# A helical minibinder against a calcium binding protein from Echinostomatoidea

The starting design was a 93-residue minibinder that laid two helices against its target, a calcium binding protein from Echinostomatoidea. The target sequence used here may be a single domain of that protein.

Starting design: SNPGRPPHVEFFEILAEIVDHMAKEIRELAEAGELKRAKELLEKFNVIVKQLRSMVRYMKELGLLDEVKAIIKKTKDPTAKRILEEFLKEAEN

Target: MPSVQEVEKLLHVLDRNGDGKVSAEELKAFADDSKCPLDSNKIKAFIKEHDKNKDGKLDLKELVSILSS

Predicted complex (target, then binder):
């Protein structure tokens, strides 16, 4: 099972504005910086499906829950 | 039809696709002499790769290694592909 520390480090890498969360827009922007043609609808659907508090983002607790479930 | 995929598979696929392209970009930056940018991207790459390693081990426990194999098959960059294949071998060990 992935550790909370590993997930926190991943979140820090993906979190472009430093708010402790990752949005679909931030993940897409990260992919674009890496020249990855990620489907924005796929990203949006993933975030929306697992965004428990409906703020359009995934926080550390939500990411750990996804990866540990 | 196709029922919804487990979230582990969805997120693994997103991250795997990102590192596939990151590996190519890192190599191209290094070859162009843009070593500071290449190093910055490599540091992020290593964090994501470590997460992928842990996910493969957990996906074995969940019976999802066939999904990992399918994603590796789609991975184009030889370095990224070799890394993911190594994680698969470790989990099957």
């Amino acid at each position: 099972m992935p550790s909370v520390q590993e997930v926190e480090k991943l979140l820090h890498v993906l979190d472009r504005n430093g708010d402790g969360k990752v949005s679909a827009e931030e993940l897409k922007a990260f992919a674009d910086d890496s020249k990855c043609p990620l489907d924005s609808n796929k990203i949006k659907a993933f975030i929306k499906e697992h965004d428990k508090n409906k703020d359009g983002k995934l926080d550390l607790k939500e990411l750990v829950s996804i990866l540990s479930s | 039809s196709n029922p919804g995929r487990p979230p582990h598979v969805e997120f693994f696929e997103i991250l795997a696709e990102i590192v596939d392209h990151m590996a190519k970009e890192i190599r191209e930056l290094a070859e162009a002499g843009e070593l500071k940018r290449a190093k910055e991207l490599l540091e992020k790459f290593n964090v994501i790769v470590k997460q992928l390693r842990s996910m493969v081990r957990y996906m074995k426990e969940l019976g999802l290694l066939d999904e990992v194999k399918a994603i590796i098959k789609k991975t184009k960059d030889p370095t990224a592909k070799r890394i993911l294949e190594e994680f698969l071998k470790e989990a099957e060990n």

Helix 1 of the binder began beside the target's C-terminal end, set Phe11 among target Leu10, Phe46, Leu63 and Leu67, and ran on past the target loop spanning Lys35 to Leu38. Helix 2 returned across target Phe30 and Val13, bringing binder Tyr58 to the place where the two ends of the target chain met.

All structures and all shifts in binding described here came from computation, with no experimental measurement. Each variant was made from the best design so far, called the incumbent, and compared with it.

## The far end of helix 1

The His21Asp variant ranked far lower than the starting design. Binder His21 had rested against Lys35, Cys36 and Pro37 in the target loop, and with aspartate there the complex could not be modelled reliably. A nearby lysine might seem to invite an acid, but a short carboxylate was probably a poor substitute for a ring lying against this loop.

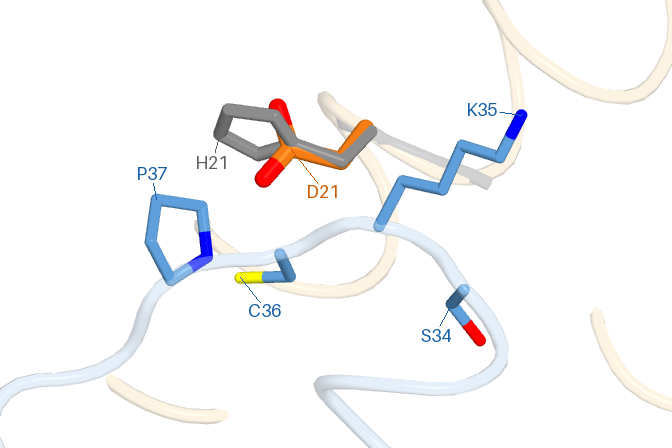
His21Asp beside target Lys35, Cys36 and Pro37, with the old side chain in gray, the new one in orange and target residues in blue. Here and below, any dashes link polar atoms that lie close in one sampled model; some don't hold up in repeat predictions, and the text doesn't count them.

Glu25Gln, a turn further along, left the ranking about where it was. The glutamate had touched target Lys35, whereas the glutamine lay against Ser34 and hydrogen-bonded to the backbone of Asp33. The trade appeared even, suggesting that the negative charge was dispensable. The incumbent kept Glu25.

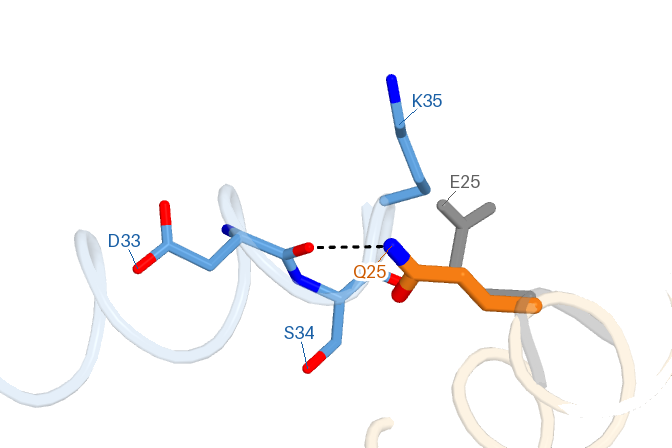
Glu25Gln with target Asp33, Ser34 and Lys35.

## The face of helix 2

With Val47Leu, the design was predicted to bind far more weakly. Binder Val47 had sat against Lys9 and Val13 on the target's first helix, and the variant had no dependable placement. Leucine generally suits helices better than valine does, so the likelier problem was a longer side chain where the two helices approached closely.

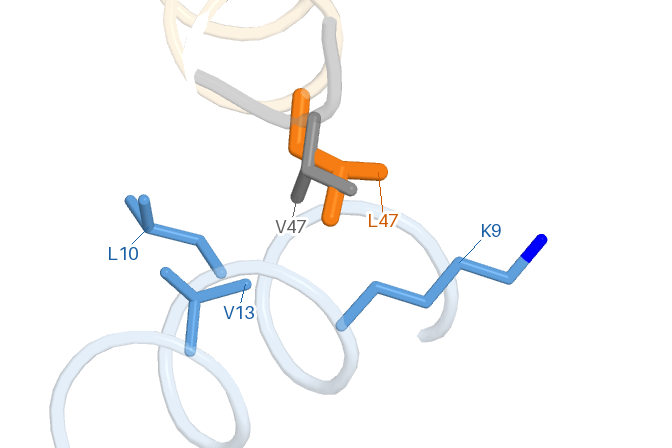
Val47Leu facing target Lys9, Leu10 and Val13.

Met55Trp ranked lower than the incumbent. The tryptophan kept the methionine's contact with target Leu67 and also reached Pro2, while binder Ile18 gained target Ala31. However, binder Tyr58 lost its contact with Leu67. The rigid indole may have displaced its neighbour, at a cost that the added contacts did not repay.

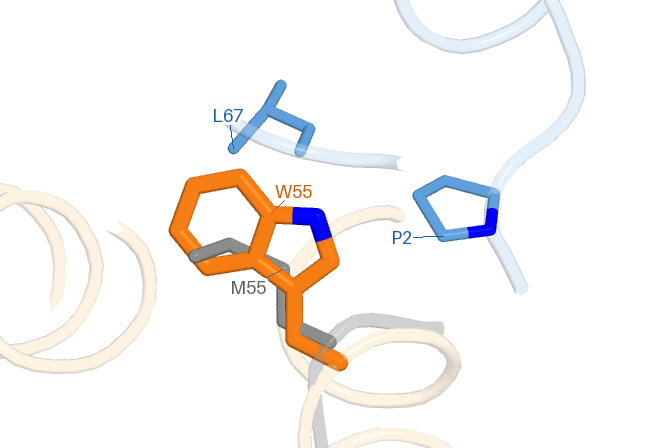
Met55Trp with target Pro2 and Leu67.

## Along helix 1

Predicted binding weakened with Pro7Leu, near the start of helix 1. Both side chains touched target His50 and Ile66, so the contacts did not explain the loss. Proline restricts the backbone and fits well in the first turn of a helix, and it may have held this end in a useful shape.

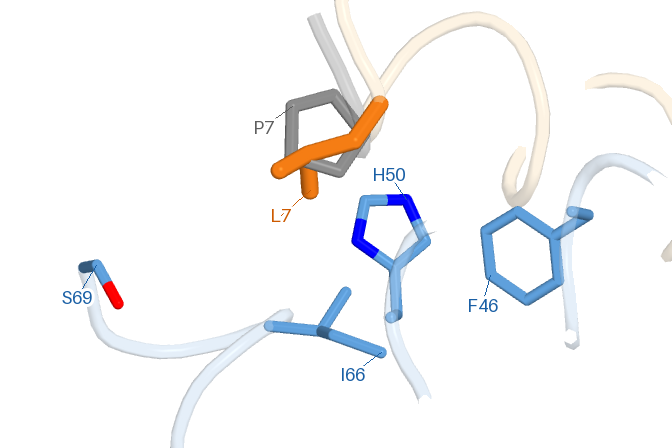
Pro7Leu near target Phe46, His50, Ile66 and Ser69.

The double mutation His21Ser/Met22Leu ranked lower and gave no trustworthy model of the complex. It removed the ring that had lain on the target loop and altered the side chain that met target Phe30. The result agreed with His21Asp in suggesting a need for the histidine, although the leucine could also have contributed.

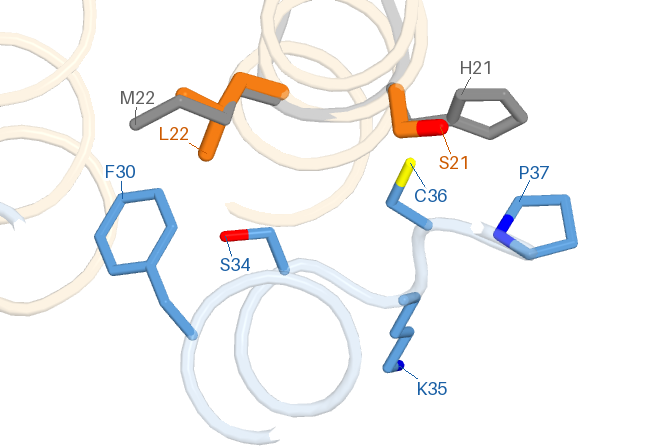
His21Ser/Met22Leu with target Phe30 and the stretch from Ser34 to Pro37.

Glu17Asp made little difference to predicted binding and was not carried forward. The shorter acid touched target Cys36 and Leu38 just as the longer one had. Beside these largely nonpolar residues, the length of an acidic side chain seemed unimportant.

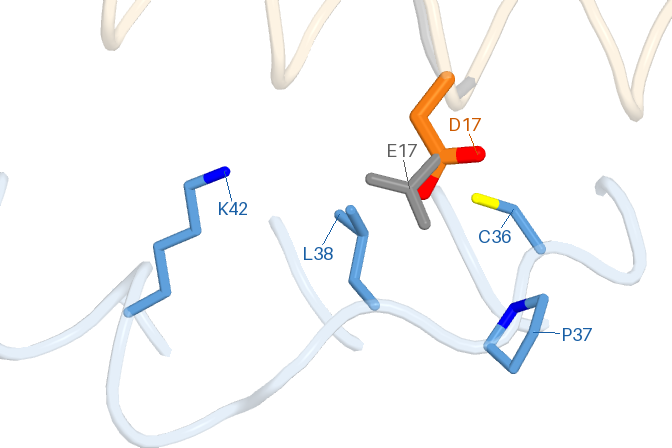
Glu17Asp with target Cys36, Pro37, Leu38 and Lys42.

## Around target Phe30 and Val13

Met22Phe/Val47Ile ranked far below the incumbent. It added bulk to both binder helices, opposite target Phe30 and opposite target Lys9 and Val13, and the binder could no longer be placed with any certainty. Neither mutation was tested alone, but crowding at position 47 would fit both this result and that of Val47Leu.

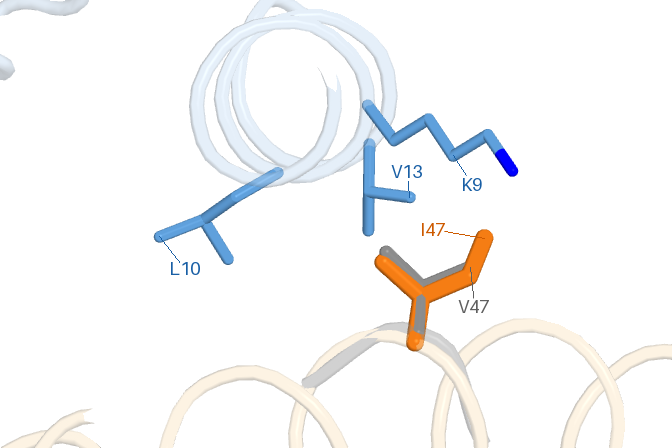
The Val47Ile mutation beside target Lys9, Leu10 and Val13.

The Met22Val/Ile48Leu variant was predicted to bind more weakly. Binder Met22 and Ile48 had converged on target Phe30 from different helices, and their replacements yielded no reliable structure. Valine may have lacked methionine's reach, or leucine's different branching may have fitted poorly. The pair could not separate these possibilities, and the starting design remained the incumbent.

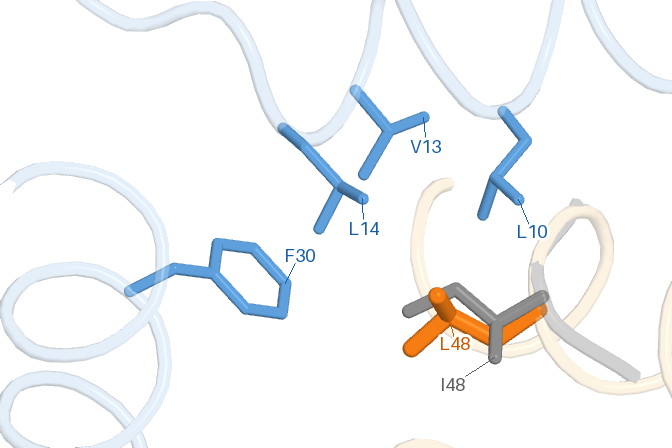
The Ile48Leu mutation among target Leu10, Val13, Leu14 and Phe30.

## The target's loop and chain ends

Glu17Phe ranked higher and became the incumbent. The phenylalanine kept the contacts with target Cys36 and Leu38 and added Pro37. Covering this nonpolar stretch with a hydrophobic group was probably more favorable than drawing a carboxylate partly out of water.

Elsewhere, binder Ile14 reached target Leu38, binder Glu25 reached Ser34, and binder Arg37 hydrogen-bonded to the backbone of Asp33. In exchange, binder His8 lost its hydrogen bond to the backbone of target Ile66, and binder His21 lost touch with Lys35.

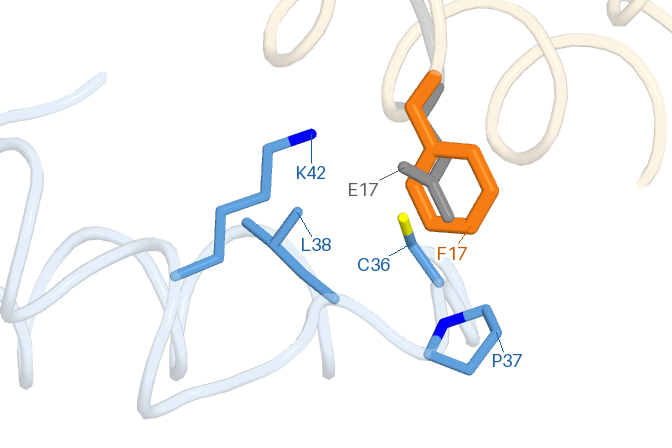
Glu17Phe with target Cys36, Pro37, Leu38 and Lys42.

On this background, Tyr58Trp ranked about level and was not kept. The tyrosine had touched target Met1, Pro2, Leu67 and Ser68 and hydrogen-bonded to the Ser68 backbone. Tryptophan stayed against Met1 and Pro2 and bonded to the Leu67 backbone instead. Either aromatic side chain, each carrying a hydrogen-bond donor, seemed able to serve here.

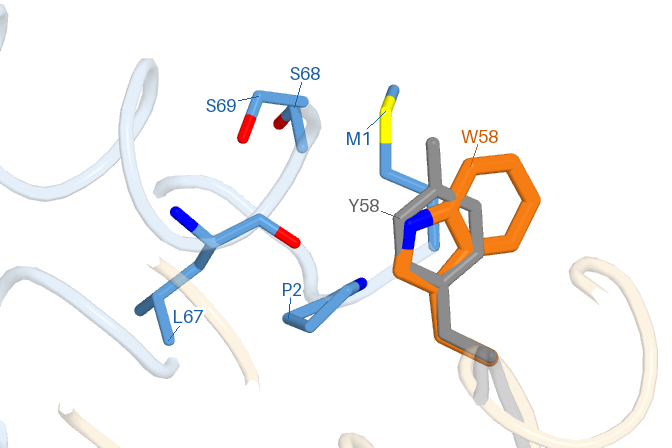
Tyr58Trp with target Met1, Pro2 and Leu67 to Ser69.

Predicted binding was essentially unchanged by Phe17Leu, so the phenylalanine stayed. Leucine touched only target Cys36. Binder His8 regained its bond to Ile66 and binder Glu25 formed a salt bridge with Lys35, while binder Arg37 lost its bond to Asp33. These shifts may have offset the smaller footprint, but the result also suggested that nonpolar character mattered more at position 17 than the ring itself.

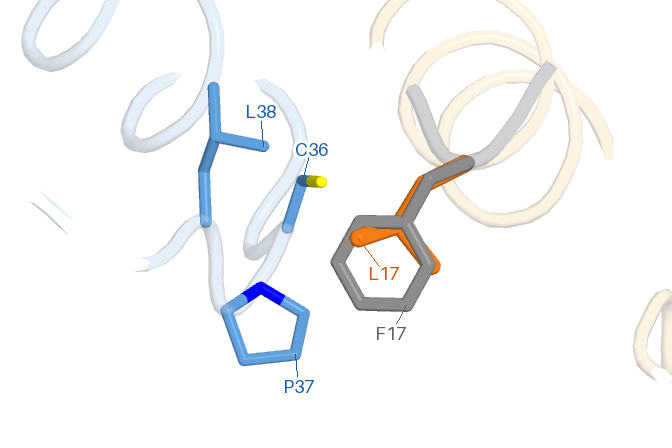
Phe17Leu beside target Cys36, Pro37 and Leu38.

## The rim near target His50 and the chain ends

Pro7Met ranked lower. The methionine kept the proline's contact with target His50 and added Ile66, and binder His8 recovered its hydrogen bond to the Ile66 backbone, so the contacts offered no reason for the drop. Since leucine had also lost ground here, the simplest inference was that proline's value lay in its constrained backbone.

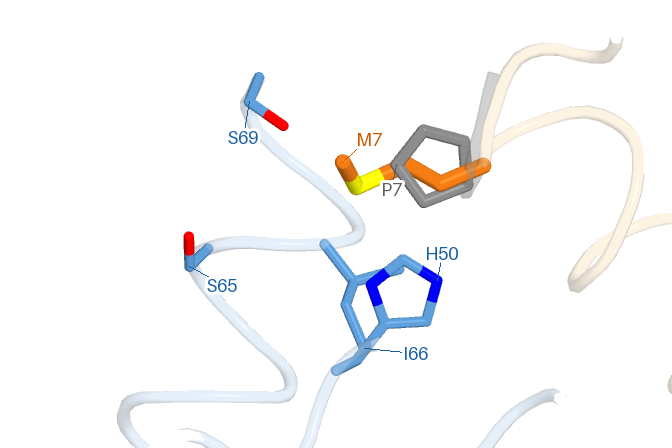
Pro7Met near target His50, Ser65, Ile66 and Ser69.

The Glu10Gly variant was predicted to bind much more weakly, and its position on the target was uncertain. Binder Glu10 had lain against target Phe46, close to the like charge of target Glu49. Glycine removed any repulsion, but it also removed the side chain covering Phe46 and put a very flexible residue into helix 1. Either cost could have outweighed the electrostatic relief.

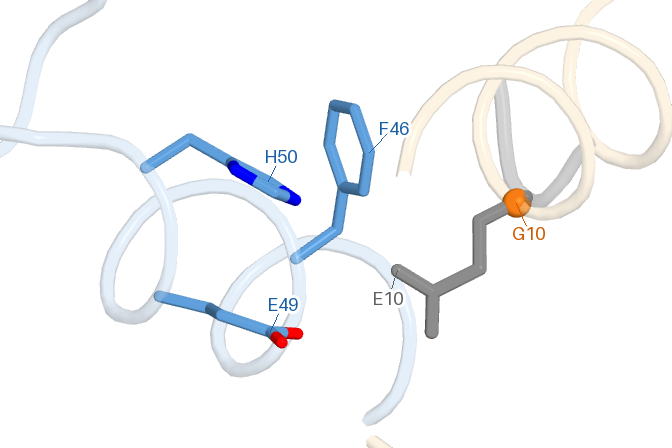
Glu10Gly with target Phe46, Glu49 and His50.

Tyr58Ile ranked below the incumbent. Of the tyrosine's partners, isoleucine retained only target Pro2, and its side chain could make no hydrogen bond. The return of the bond between binder His8 and target Ile66 did not compensate. Together with the tolerated tryptophan, this pointed to a need for a long aromatic side chain able to bond to the target backbone.

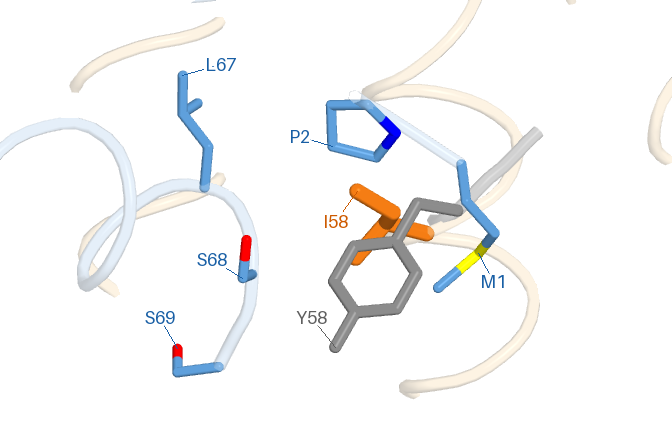
Tyr58Ile with target Met1, Pro2 and Leu67 to Ser69.

## The central hydrophobic surface and its edges

Arg5Leu/Ile14Met was predicted to bind more tightly, and both mutations were carried forward. Binder position 5 lay in a loop and made no persistent contact with the target as either residue. Met14 in helix 1 touched target Leu38 and Phe46, as the isoleucine had. Binder Pro7 gained target Ser69, binder His21 regained Lys35, and the backbones of binder His8 and target Ile66 formed a hydrogen bond.

Flexible, unbranched methionine may have let the helix settle more comfortably. An indirect effect of Leu5 could not be excluded, however, so the gain belonged to the pair.

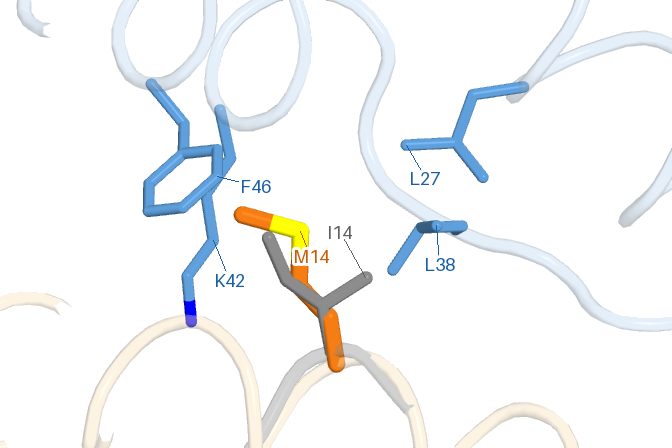
The Ile14Met mutation among target Leu27, Leu38, Lys42 and Phe46.

Ile48Val, on helix 2, ranked higher and passed into the incumbent. Though shorter by one carbon, valine still touched target Phe30. Binder Ile18 gained target Ala31 and binder His21 shifted from Lys35 to Ser34, while the hydrogen bonds from binder His8 to Ile66 and from binder Arg37 to Asp33 disappeared. The smaller side chain may have allowed a better fit around Phe30, although the mixed changes in contacts did not establish this.

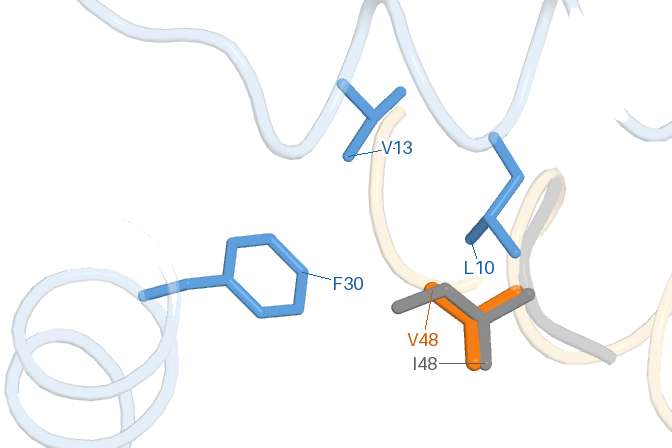
Ile48Val with target Leu10, Val13 and Phe30.

With Phe17Asp/Lys50Ser, the design ranked lower. Ser50 removed a binder charge that had been close to target Lys9 and made no lasting contact of its own. Asp17 kept target Cys36 but gave up Pro37 and Leu38. Other contacts rearranged as well: binder His21 and Glu25 both left target Ser34, for example, and binder Ile18 reached Cys36.

Leucine at position 17 had also touched only Cys36, without penalty, so returning a charge to this nonpolar patch was a plausible cause. The serine was never tested alone, and its effect remained unknown.

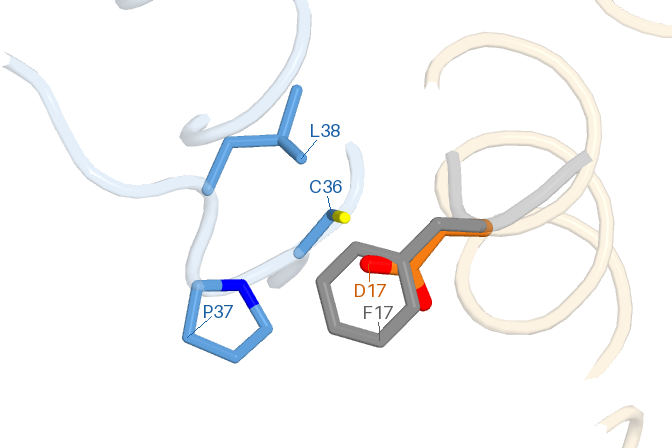
The Phe17Asp mutation beside target Cys36, Pro37 and Leu38.

## The start of helix 1

His8Ser ranked higher and was adopted. The histidine had touched target Leu67 and hydrogen-bonded to the backbone of Ser69. Serine kept the Leu67 contact, and its own backbone bonded to that of target Ile66. Binder Tyr58 gained contact with target Pro2 but lost its bond to Ser68, while binder Ser54 left Pro2 and binder His21 left Ser34. A small side chain may have eased the approach of the two main chains, although some designs with histidine had made the same backbone bond.

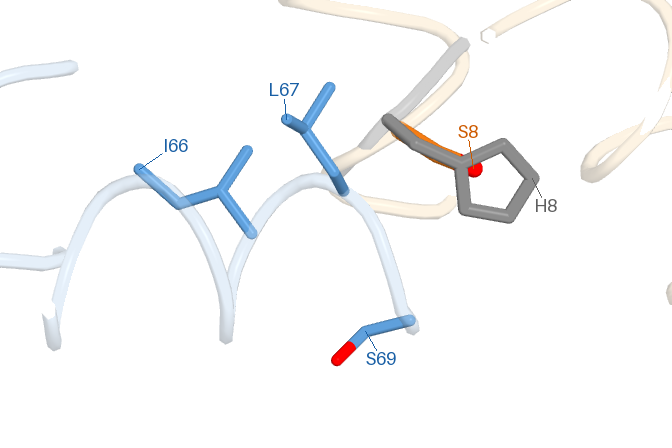
His8Ser with target Ile66, Leu67 and Ser69.

## The interface as a whole

The best design overall carried Arg5Leu/His8Ser/Ile14Met/Glu17Phe/Ile48Val. It ranked far higher than the starting design, and its interface was predicted with confidence.

Final design: SNPGLPPSVEFFEMLAFIVDHMAKEIRELAEAGELKRAKELLEKFNVVVKQLRSMVRYMKELGLLDEVKAIIKKTKDPTAKRILEEFLKEAEN

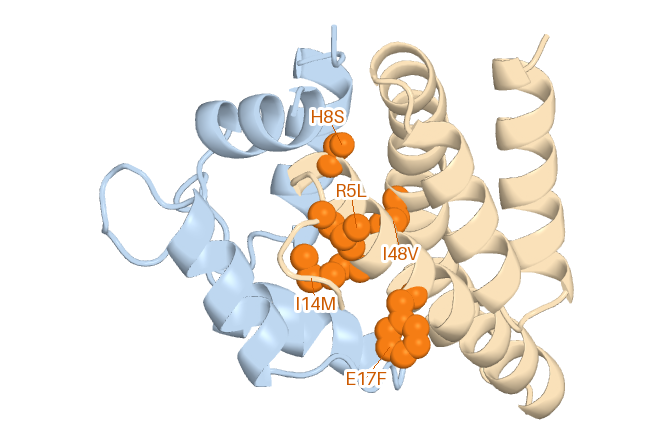
The final complex, with the target in pale blue, the binder in pale orange and the side chains that differ from the start as orange spheres.

The predictions favored a binder that covered the target's nonpolar surface with hydrophobic side chains of closely matched size. Binder Phe11 lay among target Leu10, Phe46, Leu63, Ile66 and Leu67, and Met14 spanned Leu38 and Phe46. Binder Ile18, Met22 and Val48 gathered around target Phe30. Phe11 and Ile18 were never varied, so their importance was inferred from structure alone, as was that of the salt bridge from binder Glu13 to target Lys42 and the hydrogen bond from binder Ser54 to target Glu6.

At the target loop, the predictions preferred phenylalanine or leucine at binder position 17, with histidine retained at 21. On helix 2 they favored valine at 47 and 48, methionine over tryptophan at 55, and tyrosine or tryptophan at 58. Near the start of helix 1, they favored proline at 7 and a small serine at 8.

They weighed against acids at 17 and 21, glycine at 10, extra bulk at 47 and 55, and the loss of Pro7 or of the aromatic ring at 58. Every variant that replaced Met22 also ranked lower, though always alongside another mutation. Added contacts alone were a poor guide, and tighter predicted binding appeared to depend on matching each side chain's size and polarity to the surface it faced.